# Designing a minibinder against a bacterial acyl-CoA thioesterase

Target, acyl-CoA thioesterase: MKDTDTHTLPTKAPTLRVIPMPANTNAEGDIFGGWVLSQMDLAGASKAYERVGQRIVTVGVDKMNFHRPIFVGDEVSFYTDIQRVGNTSISIYVEVWAKHRLKTEHRLVAEGVYTFVALDMDRQPAKIRS

Starting binder: GVEVLIYYDGRVILSRRVPDDEDAEIRVETPDGEVLMSVSVRRADGILTISARLSDPTIPLSWEIAPLDQ

Modelled complex:
């Protein structure tokens, strides 16, 4: 059975767009999956914070798939969508696309669902406003 | 490959190396067997899939995924 990538580039503006620097690479010149994860968390958190308006903490990531590498010189765009708003939690779908600056082709790099929990001043789960 | 790092209160308490040809499941548990955090690393059809979950958001546990060749 062939596993086919059916994602298409989102038409909306990305939540985050970054050009990775050499400091973000391994010895082979490849950008770390760890860097990608940290940027996805930031993009997801930004979207979640916009909706929640109070302190949040990352409590999980579901089915974080890494499809393709990122290289120095790529423009990397992070797209977010609210997937679900629960009583104290919010789930954000994050999709990562890369493009070499001198080319038109975009590549799906990674995707996943980040879940955040809203916290009050006592660091206890707090109800998310409707 | 990747390395899974687990932090408690900002300090690394566990490091697990996961080569490209291996899967892994990492669980941080209380002595009573209650799962506080889990991290799953899976490979299928050329896709690396990572899942992680912290059961209690008030516990200062976190994870990090790093490449093995650092």

Every structure here is a computed model of target and binder, and every binding outcome is a prediction rather than a measurement.

## Binder strand 5 and the interface prolines

Do the binder mutations I47T, I50V and I59V raise, lower or preserve binding to the target?

Prediction: They lower it, so the starting design remains the running best. On binder strand 5, I47 rests against target N65, which the smaller T47 only grazes. V50 keeps the backbone hydrogen bond to target M64, but its side chain meets target L37 instead of F66. Loop position 59 makes no lasting contact in either design. Looser packing along the strand may contribute, though no single mutation can be blamed.

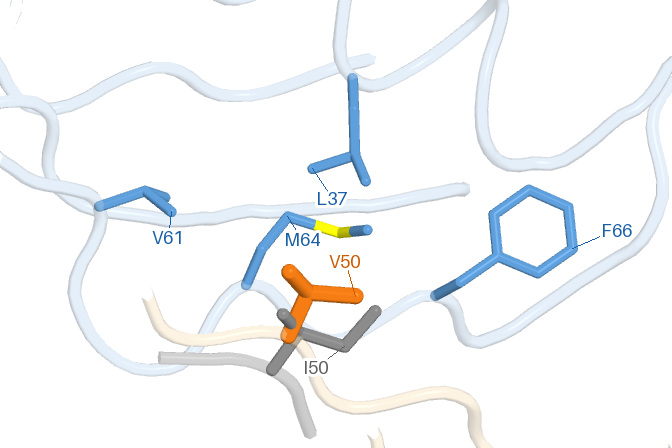
I50V, with the old side chain in gray, the new one in orange, and target L37, V61, M64 and F66 in blue. Each close-up shows one of several predicted models, with close polar atoms joined by dashes; the text goes by what most predictions agree on, which may be fewer bonds.

Would P57W and P67L make this binder worse or better at binding?

Prediction: Worse. In the binder loop, P57 lies against target V117, whereas the bulky W57 reaches target V57, V59, L119 and P125. On strand 6, position 67 trades target F32 for G33 and F66. Binder R53 gains a salt bridge to target D62, but binder L54, T58 and W63 lose packing, and binder D69 nears the like-charged target D30. These costs may outweigh the new contacts.

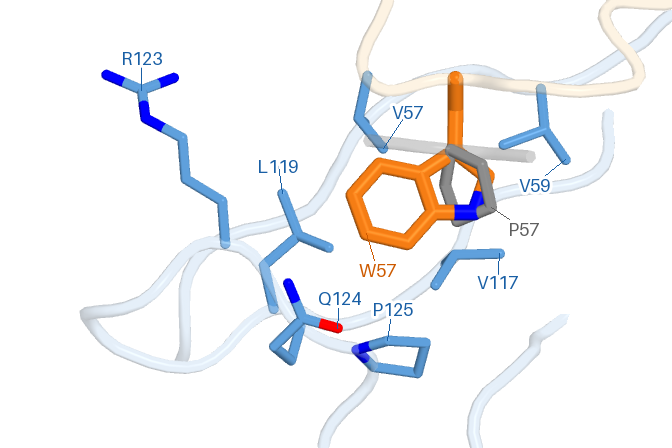
P57W among target V57, V59, V117, L119 and P125.

Is the effect of A52I, P57Y and P67Y on affinity positive, negative or null?

Prediction: Strongly negative. In the running best, A52 pairs its backbone with target V61, and the prolines touch target V117 and F32. All three replacements are larger, so crowding is plausible, but the design cannot be placed reliably enough to tell.

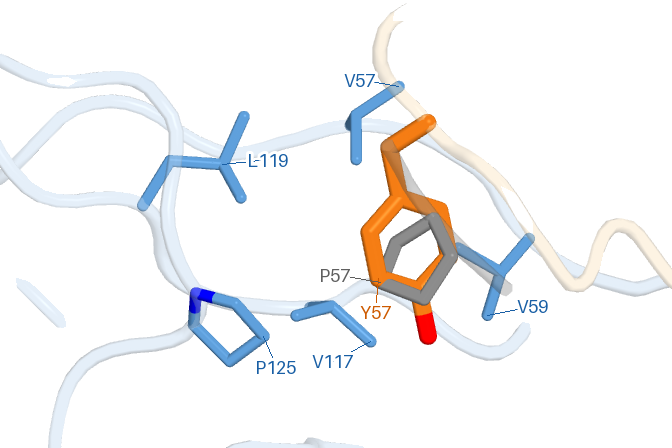
P57Y near target V57, V59, V117, L119 and P125.

## Around target L37, M64 and F66

Do I50V and W63F raise, lower or preserve binding?

Prediction: They lower it. Binder I50 normally leans on target F66, while W63 on strand 6 covers target T58, V59 and G60. Both replacements are smaller but still hydrophobic. Their contacts are uncertain, leaving the decline unexplained.

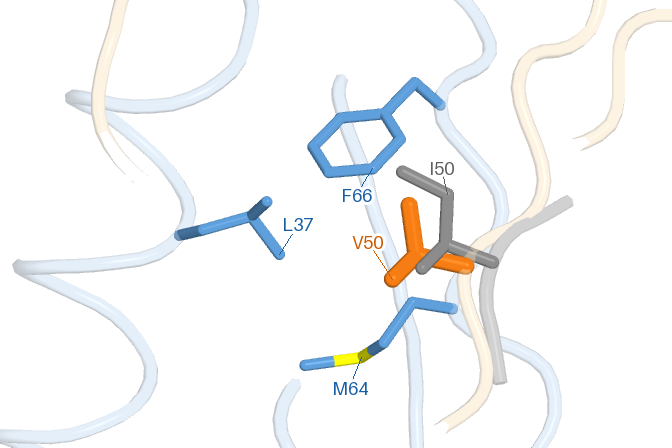
I50V beside target L37, M64 and F66.

Hypothetically, would I50D, S51L and P67Y make binding worse or better?

Prediction: Much worse. I50D puts a charge where a hydrophobic side chain meets target F66. S51L removes the hydroxyl from a residue that hydrogen-bonds to the backbone of target K63, and P67Y adds bulk near target F32. Burying aspartate is a likely cost, although no dependable model of the complex emerges.

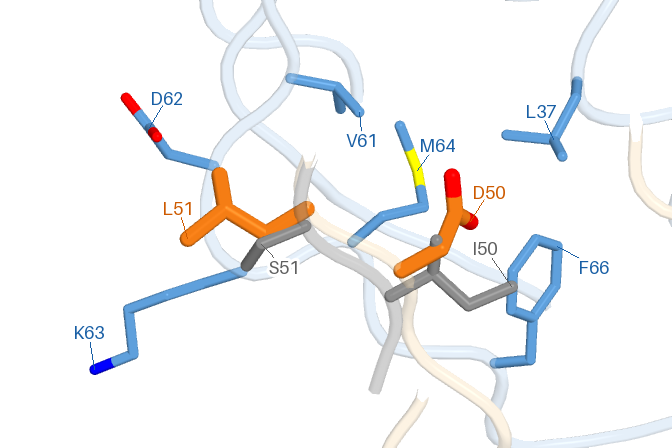
I50D and S51L laid onto the running best's pose, near target L37, K63, M64 and F66.

Is the effect of L48S, T49N and Q70H on affinity positive, negative or null?

Prediction: Negative. Binder L48 holds target F66 through both backbone hydrogen bonding and side-chain packing. T49 lies against target K63 and hydrogen-bonds to target N65, while the terminal Q70 touches target F32. The new arrangement is unclear, but serine would offer an aromatic ring much less nonpolar surface than leucine.

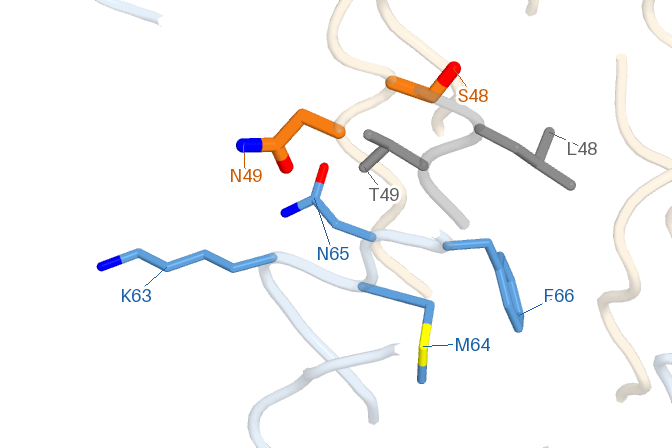
T49N and L48S along target K63, M64, N65 and F66.

Do D45P, L48R and P67I raise, lower or preserve binding?

Prediction: They lower it sharply. Binder D45 sits in a loop with no stable target partner, while L48 and P67 meet target F66 and F32, respectively. Arginine brings charge to a hydrophobic contact, and adding or removing proline changes the shapes a backbone can adopt. Either could matter, as the design's placement is unresolved.

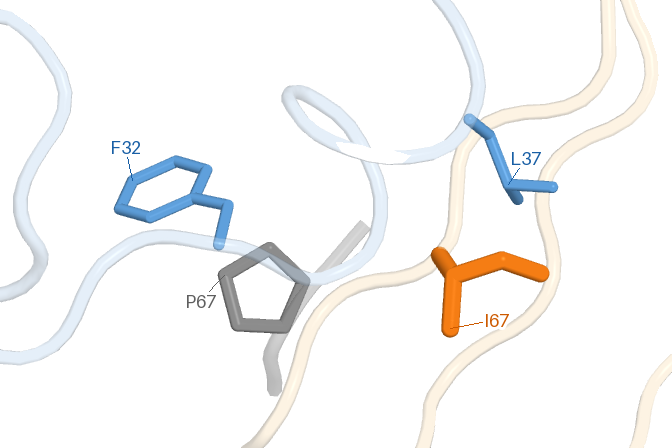
P67I superimposed on the running best's pose, with target F32 and L37.

Would I65N and Q70V leave the binder worse or better at binding?

Prediction: Far worse. On strand 6, I65 nestles against target L37, and at the chain's end Q70 meets target F32. The new contacts cannot be trusted, but polar asparagine is probably a poor partner for leucine.

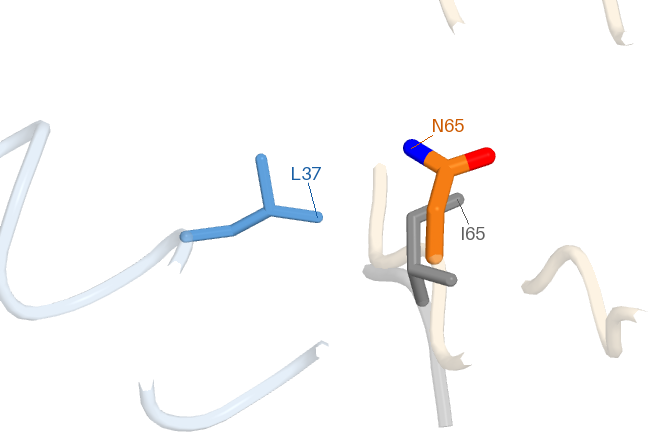
I65N next to target L37.

Is the effect of just I47T and I50V on affinity positive, negative or null?

Prediction: Negative. The pair trims the isoleucines that touch target N65 and F66, and this time no clear binding arrangement results. On the starting binder, it falls short with or without I59V.

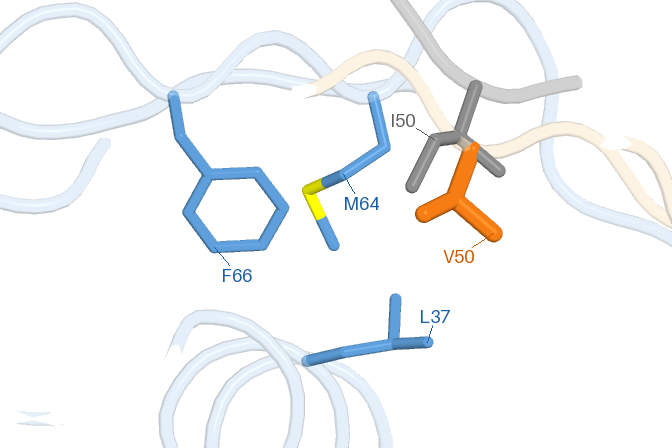
I50V with target L37, M64 and F66.

## Along binder strands 5 and 6

Do R53M and L54M raise, lower or preserve binding?

Prediction: They lower it. Binder position 53 only brushes target V59 and G60 with either side chain, and M54 keeps leucine's backbone hydrogen bond and packing with target V59. The binder loses a positive charge, but these unchanged contacts do not explain the result.

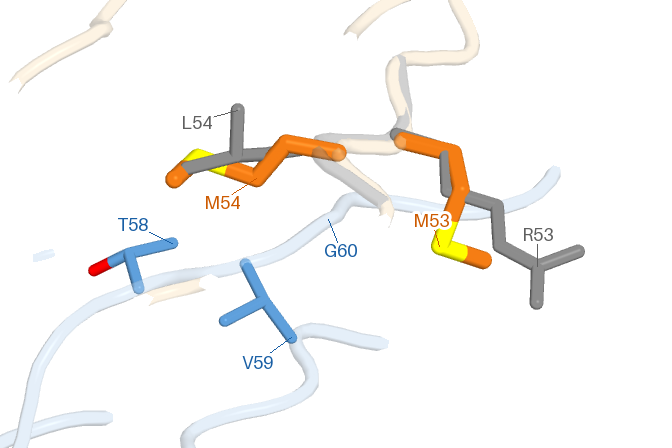
L54M and R53M opposite target T58, V59 and G60.

Hypothetically, would L5E and I50V make binding worse or better?

Prediction: Worse. V50 retains the backbone bond to target M64 but loses the packing against target F66, while binder R53 gains a salt bridge to target D62. Position 5, on strand 1, has no steady hold on the target before or after. A charge there might disturb the binder's own fold, so the loss cannot be pinned on V50.

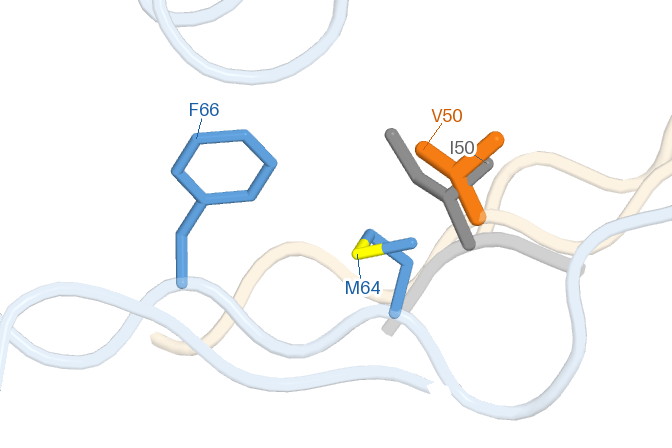
I50V near target M64 and F66.

Is the effect of S51Y, L54Y and I65T on affinity positive, negative or null?

Prediction: Strongly negative. Binder S51 and L54 hydrogen-bond to the target backbone at K63 and V59, and binder I65 contacts target L37. Two large rings might disrupt the strand pairing, and threonine offers less hydrophobic surface than isoleucine. Without a reliable complex, both ideas remain tentative.

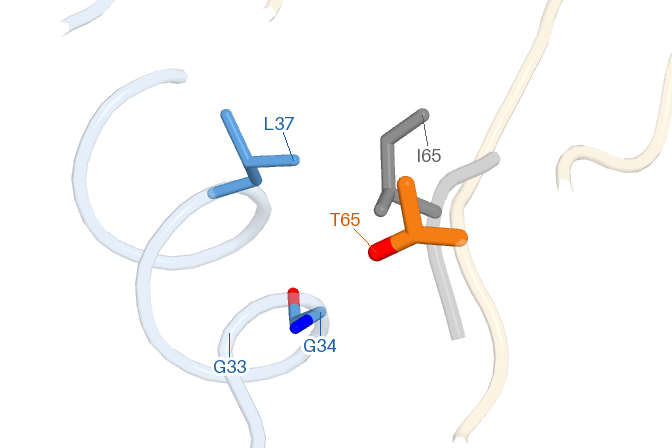
I65T laid onto the running best's pose, beside target G33, G34 and L37.

Do L48D and I65V raise, lower or preserve binding?

Prediction: They lower it greatly. I65V shortens the side chain facing target L37, and L48D puts a carboxylate where leucine meets target F66. The resulting geometry is uncertain. Serine, arginine and aspartate at binder position 48 all appear in poorer designs, suggesting a preference for a hydrophobic residue, though none is tested alone.

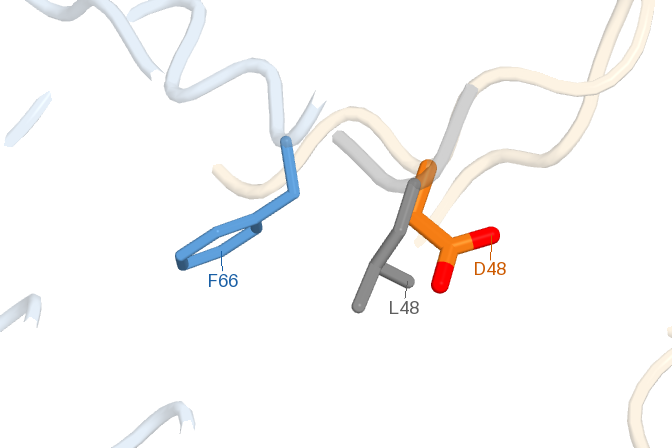
L48D beside target F66.

Would I47T, I50V and W63F together make binding worse or better?

Prediction: Much worse. The side chains meeting target N65, F66 and the T58 to G60 stretch all shrink, and the binder finds no convincing placement. The drop exceeds that for I50V with either companion alone, so their costs may accumulate in this sequence.

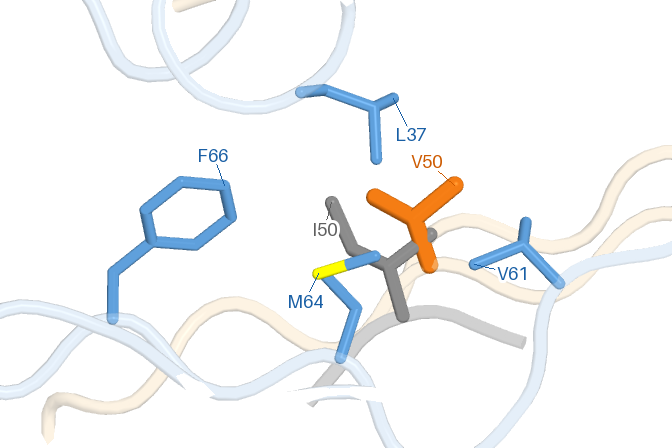
I50V among target L37, V61, M64 and F66.

Is the effect of R53D, I65L and Q70M on affinity positive, negative or null?

Prediction: Strongly negative, and the starting design is still the running best. I65L and Q70M reshape the partners of target L37 and F32. Binder R53 only skims target V59 and G60, but it reaches target D62 in some designs, so aspartate there might be repelled. The model is too uncertain to confirm this.

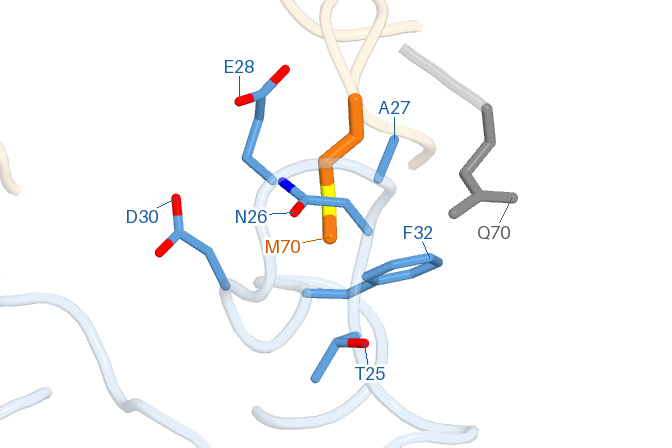
Q70M overlaid on the running best's pose, near target N26, E28, D30 and F32.

## The binder loop and surrounding strands

Do E29P and I59V raise, lower or preserve binding?

Prediction: They raise it greatly, and both carry forward in the new running best. Binder I59 has no lasting target contact, whereas binder V59 and its neighbour T58 now form backbone hydrogen bonds to target R123. Binder P67 gains packing against target G33, while L54 and W63 lose theirs against target V59.

Position 29, on strand 3, stays out of steady contact. Because the new bonds use the binder's backbone, a better-seated loop is a plausible explanation. Proline may help by restricting the fold, especially as I59V makes no such bond alongside I47T and I50V, but neither mutation is tested alone.

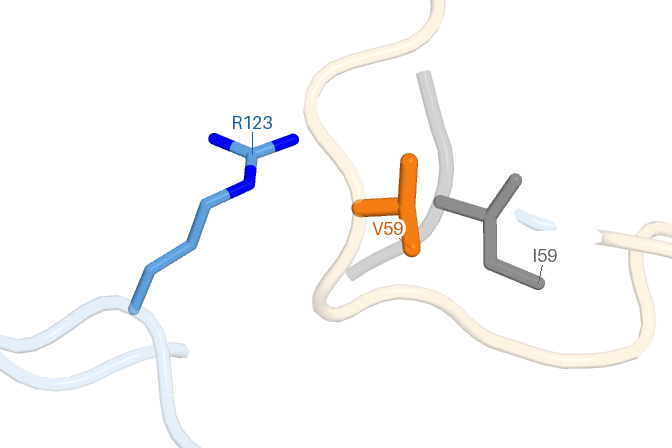
I59V beside target R123.

Would adding Y7L, I47T and E64Q make this binder worse or better at binding?

Prediction: Neither appreciably better nor worse, so they are not kept. Binder positions 7 and 64 have no regular target partner before or after. T47, branched like isoleucine, preserves the packing against target N65, and binder T49 now rests there too. In this setting, threonine seems adequate beside that polar target residue.

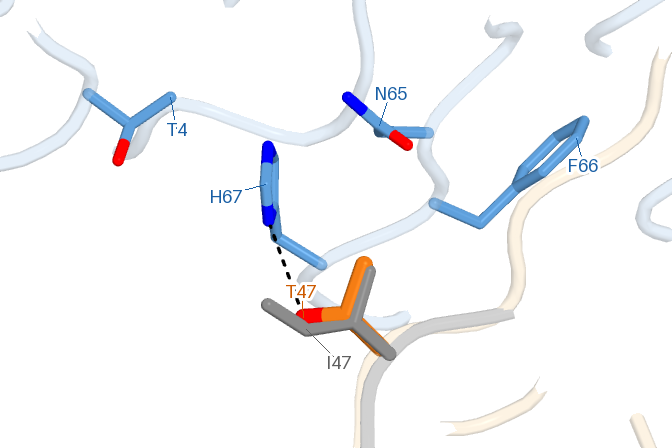
I47T near target T4, N65, F66 and H67.

Is the effect of T49R, I50L and R53V on affinity positive, negative or null?

Prediction: Negative, leaving the running best unchanged. The long R49 loses threonine's packing against target K63 and its hydrogen bond to target N65. L50 keeps its backbone bonds but leans on target M64 instead of F66. V53 cannot form the salt bridge that R53 makes with target D62 in the running best. Binder S51 picks up a hydrogen bond and packing with that aspartate, apparently too little to compensate.

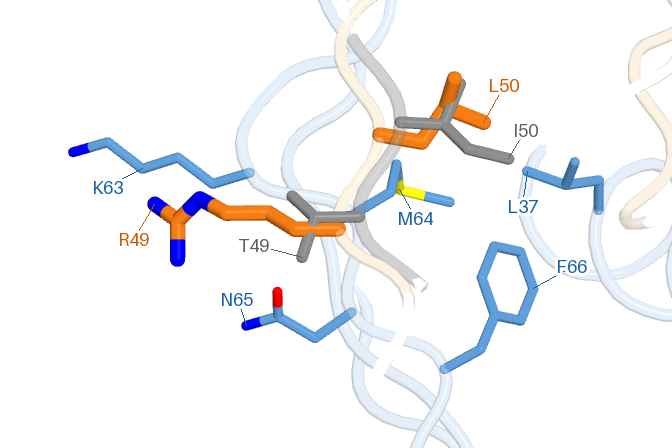
I50L and T49R with target L37, K63, M64, N65 and F66.

Do M37F, I50V and W63F raise, lower or preserve binding?

Prediction: They raise it, and this design becomes the running best. V50 keeps its backbone bond to target M64 but gives up the bond to target K63 and the packing against target F66. F63 covers target G60 and V61 as tryptophan does, but lacks the ring NH to hydrogen-bond with the backbone of target T58. Position 37, on strand 4, makes no persistent contact either way.

These contacts do not explain the gain. Since I50V with W63F fares worse on the starting binder, the difference presumably involves M37F, the inherited E29P and I59V, or their combination.

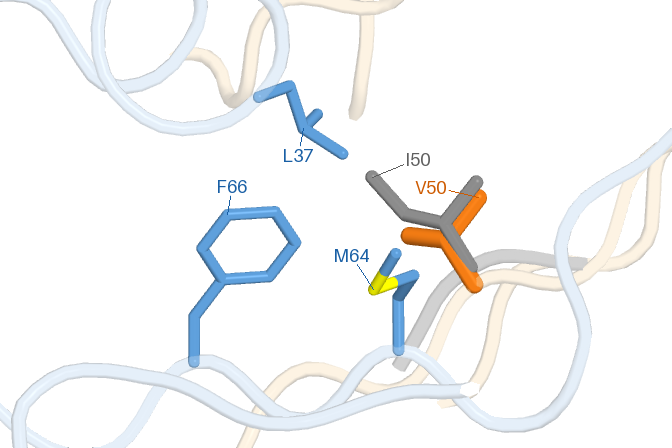
I50V alongside target L37, M64 and F66.

## The whole interface

The best design overall carries E29P, M37F, I50V, I59V and W63F. It is predicted to bind far better than the starting design, and its interface is modelled with confidence.

Final binder: GVEVLIYYDGRVILSRRVPDDEDAEIRVPTPDGEVLFSVSVRRADGILTVSARLSDPTVPLSFEIAPLDQ

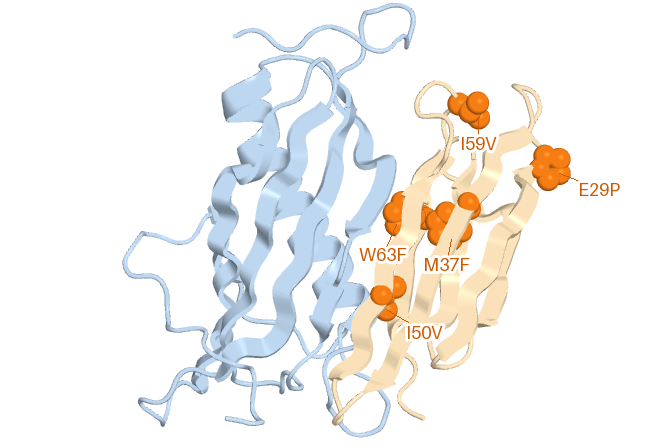
The final complex, with the target in pale blue, the binder in pale orange and side chains that differ from the start as orange spheres.

The predictions favor a binder strand that pairs with the target's backbone, joining binder L48, V50, A52 and L54 to target F66, M64, V61 and V59, respectively. Along it, they favor hydrophobic leucine at 48 against target F66, small hydroxyl-bearing residues at 49 and 51 for target N65 and K63, and arginine at 53 opposite target D62. Depending on the surrounding sequence, position 47 accepts isoleucine or threonine, and position 50 isoleucine or valine.

Beyond that strand, they favor a loop with compact P57 against target V59 and V117, and with the backbone of binder T58 and V59 bonded to target R123. Strand 6 supplies an aromatic ring at 63 over target G60 and V61, isoleucine at 65 against target L37, and proline at 67 against target G33 and F66.

Because the mutations come in groups, the cautions are inferences. The predictions favor avoiding polar or charged residues at binder positions 48 and 65, aspartate at 50, loss of the positive charge at 53, bulky replacements at 49, 51, 52 and 54, and larger side chains in place of the prolines at 57 and 67.